# Side chains at a minibinder interface with a SixA family phosphatase

The target is a SixA phosphatase family protein from Nigerium.

Target sequence: MTTRTLLLMRHAEAAPSLGSDADRDLTEAGLADARLVGAWLSESIGHLDVVLCSAALRTRRTWSALQDAGVTAGRVEITPALYEASTSDLRDELAGVDDDARSVLLLGHAPGVPSLASWLVGRRGDPAALAQLDRGFPTATLARLTLTTPWNELGSGSAQLSGMRSPERF

Starting minibinder sequence: MTEAENFRLVFGRRFRAYVRNSALVREALAAGTPEGAAKAERYEELMAKAVLLRRQLAKYYGLI

Modelled complex:
């Protein structure tokens, strides 16, 4: 039985665009939030086999902030296929991940990212994390899922929610 | 990372996924079971998605 880790993350807080939506950049608060989540991720996992990152500026800048905080990756894909992607599109992109990948970060947008998280875990996981998922998925939120299926066999309730991390702000 | 490097990663992974799913279709159908047929259908959906996305990605990267 092979255990795999899937991290689903929503980009950090972004400002209104002067141009297209894809060009919206992070706010200073968003950058700080991404760095905090990155520090946590660096200490807890450290290295990711694969990163799938939406081509939007705000997701690319969120990924850069995670890297600055110490997160490393084997392969990083910046792809338009994740931009404003539906739950179904996100599932299909994950289905194409190589079988030897044990840890994957998918960095994308709401509502697709939180919807995928809910669909994959159902009611399975750490009770506190599940309660957090029910309350919302603010910018810079990261969900940690554990699964034992191949990437192309992800299904409803096929994963467990092992943790949730949001930036701490008051 | 350069756009050329990112392009190779994006297209490379989709090509590998297509090849893998093609082999899995044959394996799933060889089982001769309803479960195998359902799996084959899913793998074929993923192959069709990869073909569709190839053109869209080529346009995004300016190749067509």
């Amino acid at each position: 039985m092979t255990t795999r880790t899937l991290l689903l993350m929503r980009h950090a807080e972004a400002a209104p665009s002067l141009g297209s939506d894809a060009d919206r950049d992070l706010t200073e608060a968003g950058l700080a939030d991404a760095r905090l989540v990155g520090a946590w991720l660096s200490e807890s996992i450290g290295h990711l086999d694969v990163v799938l990152c939406s081509a939007a500026l705000r997701t690319r800048r969120t990924w850069s902030a995670l890297q600055d905080a110490g997160v490393t990756a084997g392969r990083v894909e910046i792809t338009p296929a994740l931009y404003e992607a539906s739950t179904s599109d996100l599932r299909d992109e994950l289905a194409g991940v190589d079988d030897d990948a044990r840890s994957v970060l998918l960095l994308g947008h709401a509502p697709g990212v939180p919807s995928l998280a809910s669909w994959l875990v159902g009611r399975r996981g750490d009770p506190a994390a599940l309660a957090q998922l029910d309350r919302g998925f603010p910018t810079a939120t990261l969900a940690r899922l554990t699964l034992t299926t191949p990437w192309n066999e992800l299904g409803s309730g096929s994963a467990q929610l092992s943790g949730m991390r949001s930036p701490e702000r008051f | 990372m350069t756009e050329a490097e990112n392009f190779r990663l994006v297209f490379g992974r989709r090509f590998r996924a297509y090849v893998r799913n093609s082999a899995l279709v044959r394996e799933a159908l060889a089982a001769g079971t309803p479960e195998g047929a359902a799996k084959a259908e899913r793998y074929e959906e993923l192959m069709a998605k990869a073909v569709l996305l190839r053109r869209q990605l080529a346009k995004y990267y300016g190749l067509i």

All structures and binding outcomes described here are computed predictions, not measurements.

## The binder's two helices

Trial 1 makes the swaps V10M/Y60K, which are predicted to weaken affinity for the target. Binder position 10, in helix 1, trades a branched side chain for a longer, flexible one, while position 60, in helix 2, trades an aromatic ring for a positive charge. Neither the starting design nor the variant settles reliably on the target, so contacts cannot explain the difference. The starting design is kept.

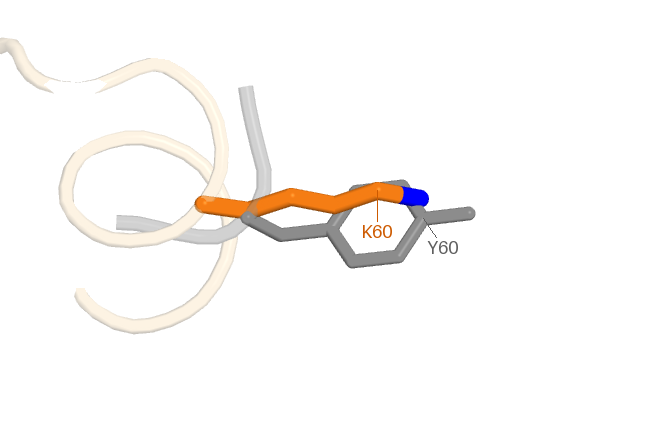
Binder swap Y60K, with the old binder laid onto the new pose and no target residue near enough to draw; in close-ups, old side chains are gray, new ones orange and target residues blue. Each close-up shows one of several predicted models, with close polar atoms joined by dashes; some don't hold up in repeat predictions, and the text doesn't count them.

In trial 2, with E44R/A58M, the binder's predicted hold on the target tightens greatly. The design now adopts a well-defined binding position, yet neither R44 nor M58, both in helix 2, makes lasting contact with the target. The site is rich in aspartate and glutamate, so replacing a negative charge with a positive one may suit it, and methionine might help the helices sit together. Both ideas are inferences, and neither swap is tested alone. This variant becomes the best design so far.

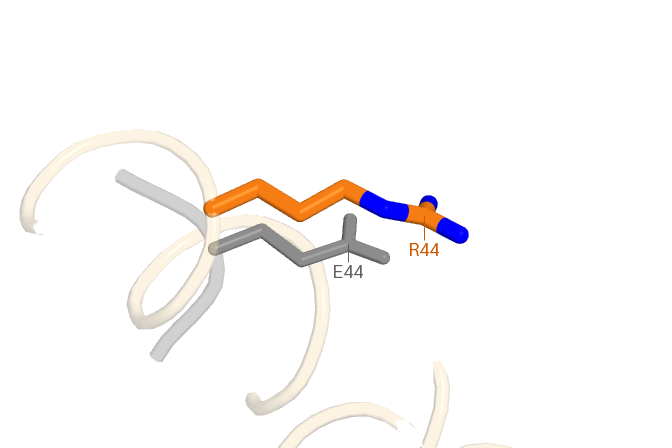
Binder swap E44R, with no target residue close enough to be shown.

## Around target D92 and the loop after G96

In trial 3, A17G/R42W appears strongly detrimental to predicted binding. Beforehand, binder A17 in helix 1 rests against target G96. Binder R42 in helix 2 forms a salt bridge with target D92 and lies against target R91, despite their like charges. The variant has no reliable binding position. Glycine removes the methyl group that meets G96 and tends to destabilize helices, while tryptophan cannot pair with a carboxylate as arginine does. Either could be responsible, and both are dropped.

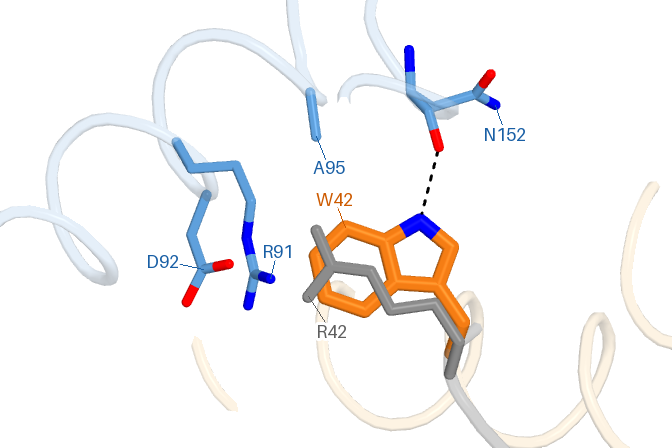
Binder swap R42W beside target R91, D92, A95 and N152.

In trial 4, the L9M/R42Q variant is predicted to perform far worse against the target than the best design so far. Binder L9, in helix 1, only grazes target R75, V76 and E77, while R42 supplies its salt bridge to target D92. After the swaps, the model cannot place the binder with confidence. Glutamine can form hydrogen bonds but has no charge, so loss of the ion pair is a plausible cause, although L9M may contribute. The variant is set aside.

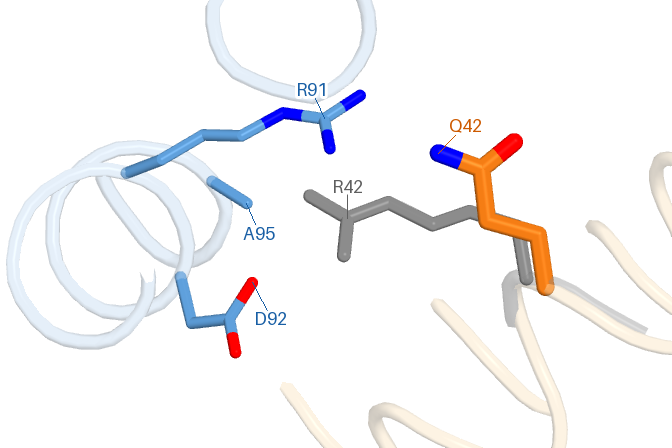
Binder swap R42Q near target R91, D92 and A95, with the variant laid onto the earlier design's pose.

Trial 5 brings R14I/R42K, which is expected to hinder binding severely. Binder R14, in helix 1, had formed a salt bridge with target E93, which isoleucine cannot do. Lysine keeps the charge at position 42, but it is shorter than arginine and lacks the flat guanidinium group that fits a carboxylate so well. No dependable binding position remains, and the pair is discarded. Because R14 changes too, this does not show whether lysine alone could serve target D92.

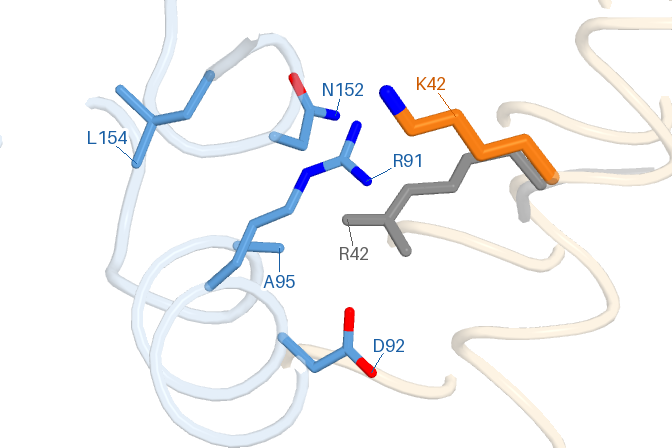
Binder swap R42K, with the variant laid onto the earlier design's pose, near target R91, D92, A95, N152 and L154.

Trial 6, R16L/A17V, sharply weakens predicted affinity. Binder R16 had bridged to target D98 while lying near the like-charged target R75, whereas L16 makes no lasting contact. V17 only brushes target G96, where alanine sat snugly. Nearby, binder R13 loses its packing and backbone hydrogen bond with G96, and binder K49 stops packing against target D92. One reading is that the bulkier valine pushes helix 1 away just as the charged link to D98 disappears. Neither swap is kept.

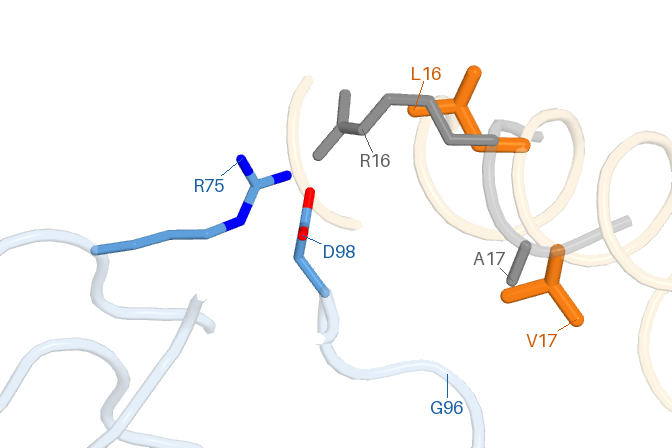
Binder swaps R16L/A17V with target R75, G96 and D98.

With R20K/K49N in trial 7, the modelled hold on the target loosens greatly. Binder R20, in helix 1, had donated hydrogen bonds to the backbone of target G96 and V97. Binder K49, in helix 2, had formed salt bridges with target D89 and D92. Lysine is less able than arginine to span neighboring backbone carbonyls, and asparagine is short and uncharged, so both helices may lose an attachment. The variant's placement is uncertain, and it is dropped.

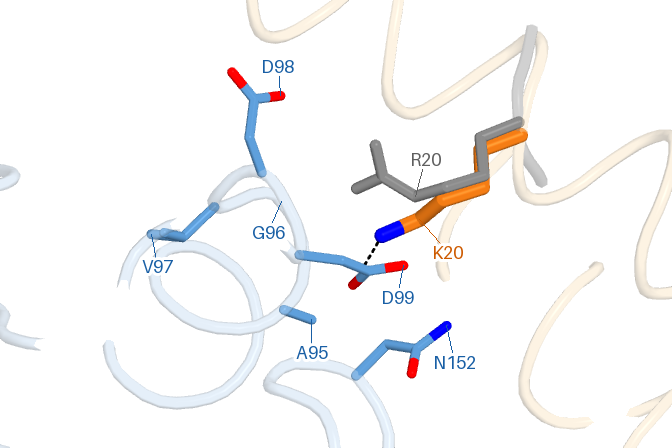
Binder swap R20K beside target A95, G96, V97, D98, D99 and N152.

## Along helix 1

In trial 8, V19E/A23R appears beneficial to predicted binding. Neither position, both in helix 1, has a lasting target contact before or after. Binder R42 stops packing against target R91, but the contacts offer no clear explanation for the gain. Glutamate and arginine placed four residues apart can pair along a helix, so the swaps may steady the binder itself. They join E44R/A58M in the new best design so far.

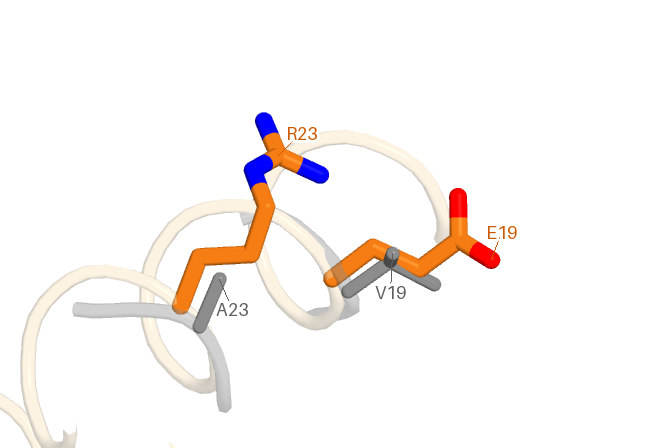
Binder swaps V19E/A23R, with no target residue within drawing range.

In trial 9, the M1V/R14Y variant is computed to perform far worse than the best design so far. Binder M1, in the loop at the start of the chain, had packed against target V76, and R14 had paired with target E93. The variant loses its defined binding position. Valine has less reach than methionine, and tyrosine, like isoleucine earlier, offers E93 no positive charge. Both results at position 14 fit a need for that salt bridge, though neither isolates it. The swaps are not retained.

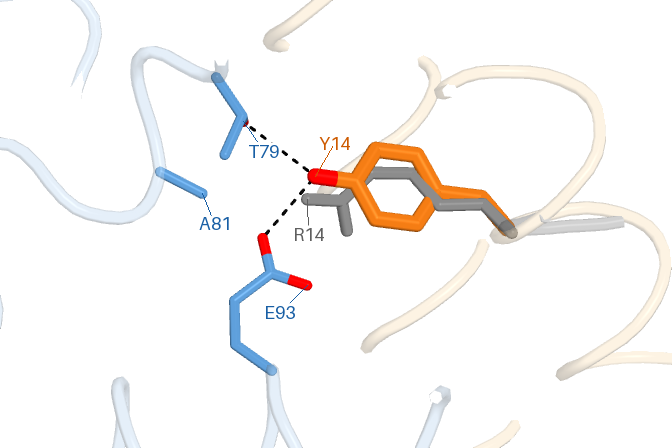
Binder swap R14Y near target T79, A81 and E93.

For this binder, the L9M/A17R pair of trial 10 greatly hinders predicted binding. Binder L9 had only skimmed target V76 and E77, while A17 lay against target G96; the variant cannot be placed reliably. Glycine has no side chain and lets a helix approach closely, probably leaving little room for arginine. Glycine, valine and arginine at position 17 have each accompanied large losses, suggesting that alanine is a good fit. However, L9M has also featured in an earlier loss and cannot be cleared. Both swaps are dropped.

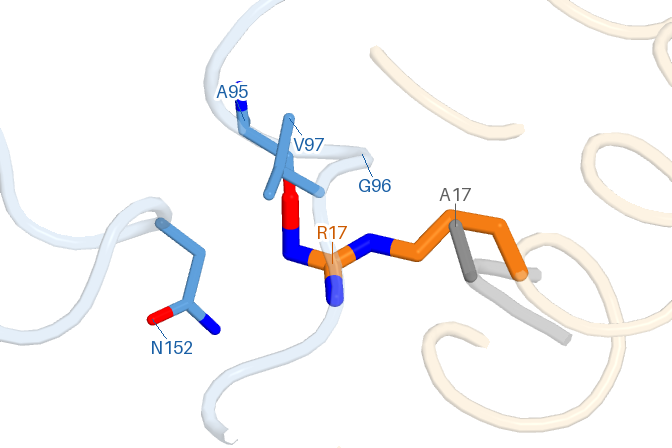
Binder swap A17R beside target A95, G96, V97 and N152.

## Around target V76 to A81

Trial 11, L57W/Y60N, leaves predicted affinity about as it is. Binder L57 and Y60, both in helix 2, had packed against target P80. Afterward, W57 covers P80 and extends to target T79, while N60 makes no lasting contact. Proline's ring is a good partner for aliphatic and aromatic side chains, and the larger tryptophan may make up for the missing tyrosine. With no clear gain, the best design so far keeps L57 and Y60.

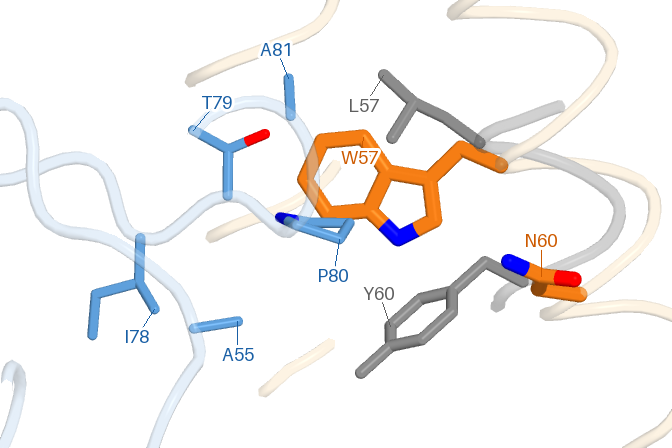
Binder swaps L57W/Y60N with target A55, I78, T79, P80 and A81.

With M1V/Q56S in trial 12, the expected hold on the target loosens greatly. Where binder M1 packed against target V76, V1 barely reaches it. Position 56, in helix 2, has no lasting contact here as either glutamine or serine. The second large loss involving M1V suggests that methionine's length matters, although serine also favors helices less than glutamine does. The pair is set aside.

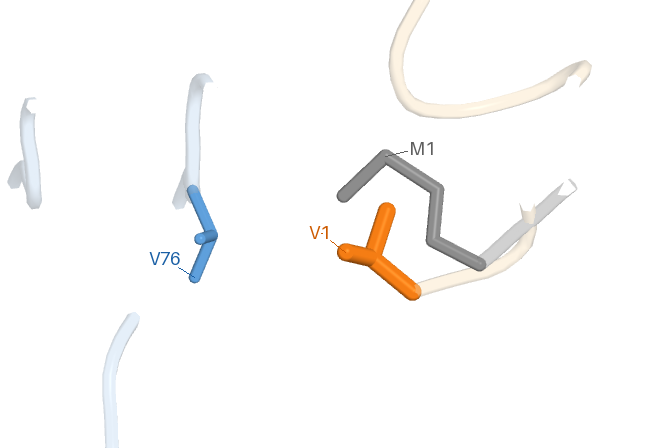
Binder swap M1V next to target V76.

## The core and margins of the interface

In trial 13, F15Q/A50S appears beneficial to modelled binding. Neither position 15 in helix 1 nor position 50 in helix 2 makes lasting contact with the target in either design, and binder K49 gives up its packing against target D92. These contacts do not account for the improvement. Both swaps add polarity and might subtly alter how the helices sit. They are carried forward into the new best design so far.

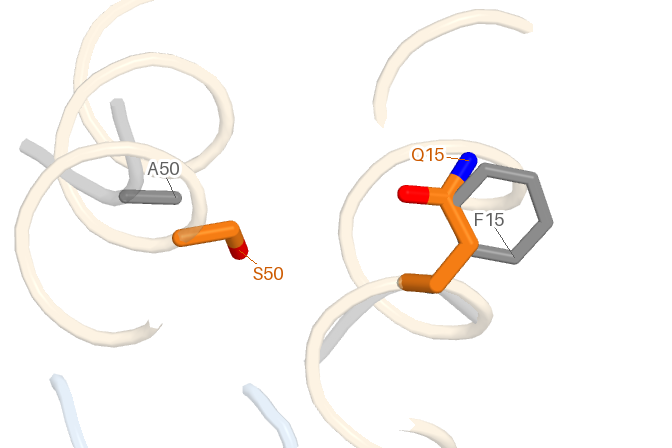
Binder swaps F15Q/A50S, with no target residue near enough to appear.

In trial 14, the L24N/R42D variant is predicted to perform far worse against the target. Binder L24, in helix 1, had just brushed target N152, and R42 had bridged to target D92; neither replacement keeps a lasting contact. Binder L9 now packs against target R75, but binder R20 loses its hydrogen bond to target V97, and binder L46 and L53 lose their packing on target D92 and A81, respectively. Aspartate would be expected to repel D92 and may shift the whole binder. Every replacement of R42 has accompanied a large loss, though always with a partner swap. This pair is also dropped.

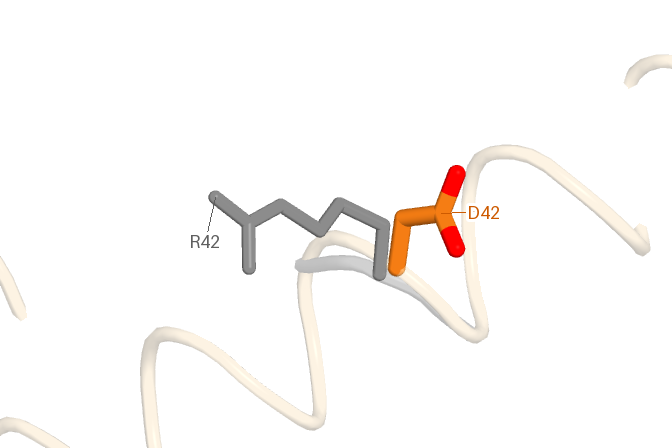
Binder swap R42D, with the old binder laid onto the new pose and no target residue close enough to draw.

Trial 15 makes L24M/L46A, which is predicted to hinder binding greatly. Binder L24 has only its glancing contact with target N152 to lose, whereas L46, in helix 2, packs against target D92 and A95. The variant has no trustworthy binding position. Alanine probably leaves a gap amid the salt bridges, although both changes tried at position 24 also coincide with losses. Neither swap is kept.

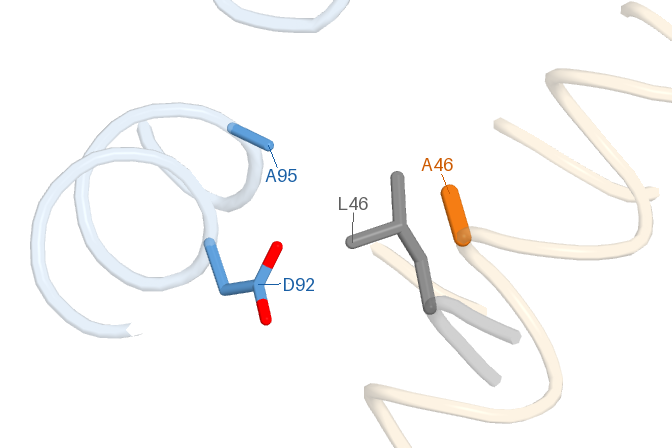
Binder swap L46A beside target D92 and A95.

Trial 16, N6Q/A31E, greatly weakens computed affinity. Binder N6, in helix 1, had packed against target I78 and hydrogen-bonded to its backbone. Q6 bonds to the backbone of target V76 instead, and binder M1 loses its packing on that residue. Position 31, also in helix 1, has no lasting contact in either form. Glutamine's extra methylene may put the amide out of register with the target strand, though an indirect effect of A31E remains possible. The variant is discarded.

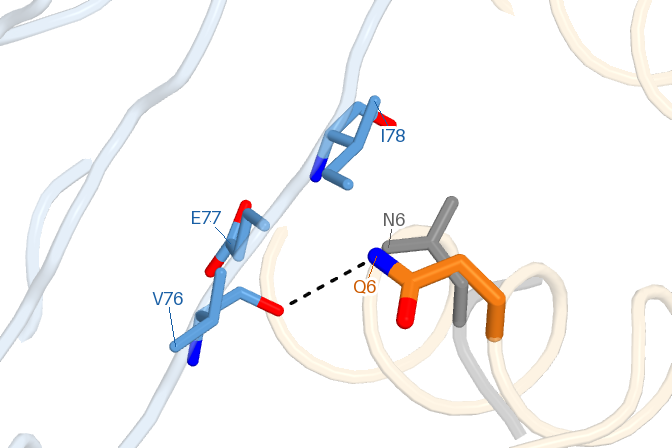
Binder swap N6Q alongside target V76, E77 and I78.

## What the target wants from a binder

The best design overall comes from trial 13 and carries F15Q/V19E/A23R/E44R/A50S/A58M. It has a confidently modelled interface and is predicted to bind far better than the starting design.

Final sequence: MTEAENFRLVFGRRQRAYERNSRLVREALAAGTPEGAAKAERYRELMAKSVLLRRQLMKYYGLI

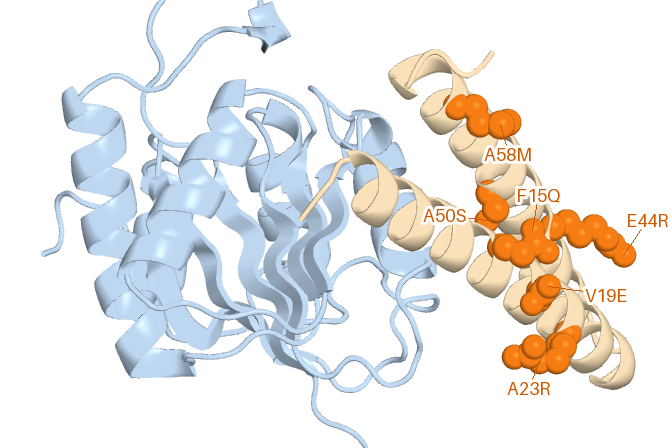
The final complex, with the target in pale blue, the binder in pale orange and side chains that differ from the start as orange spheres.

None of the retained swaps makes lasting contact with the target, so their predicted benefit is probably indirect. Because swaps always come in pairs, preferences at individual positions remain inferences.

The predictions favor long, positively charged side chains facing the target's carboxylates. In helix 1, binder R13 pairs with target E77 and E93, R14 with E93, R16 with D98, and R20 with D99. In helix 2, binder R42 pairs with target D92, and K49 with D89 and D92. Binder R13 and R20 also hydrogen-bond to the target backbone around G96, and R14 to target T79.

Among these charges, the predictions favor closely fitted side chains: a small alanine at binder position 17 against target G96, and leucine at 46 against target D92 and A95. Along the target strand, they favor methionine at binder position 1 reaching V76 and asparagine at 6 bonding to the I78 backbone, with binder V10 resting on E77. Binder L53, Q56, L57 and Y60 cover target P80 and A81, with Q56 bonding to the A81 backbone in the final model. This patch seems more forgiving, since L57W/Y60N is tolerated.

The predictions argue against removing or reversing the interface's positive charges, assuming lysine can stand in for arginine, changing the size of A17, shortening M1 or L46, and lengthening N6.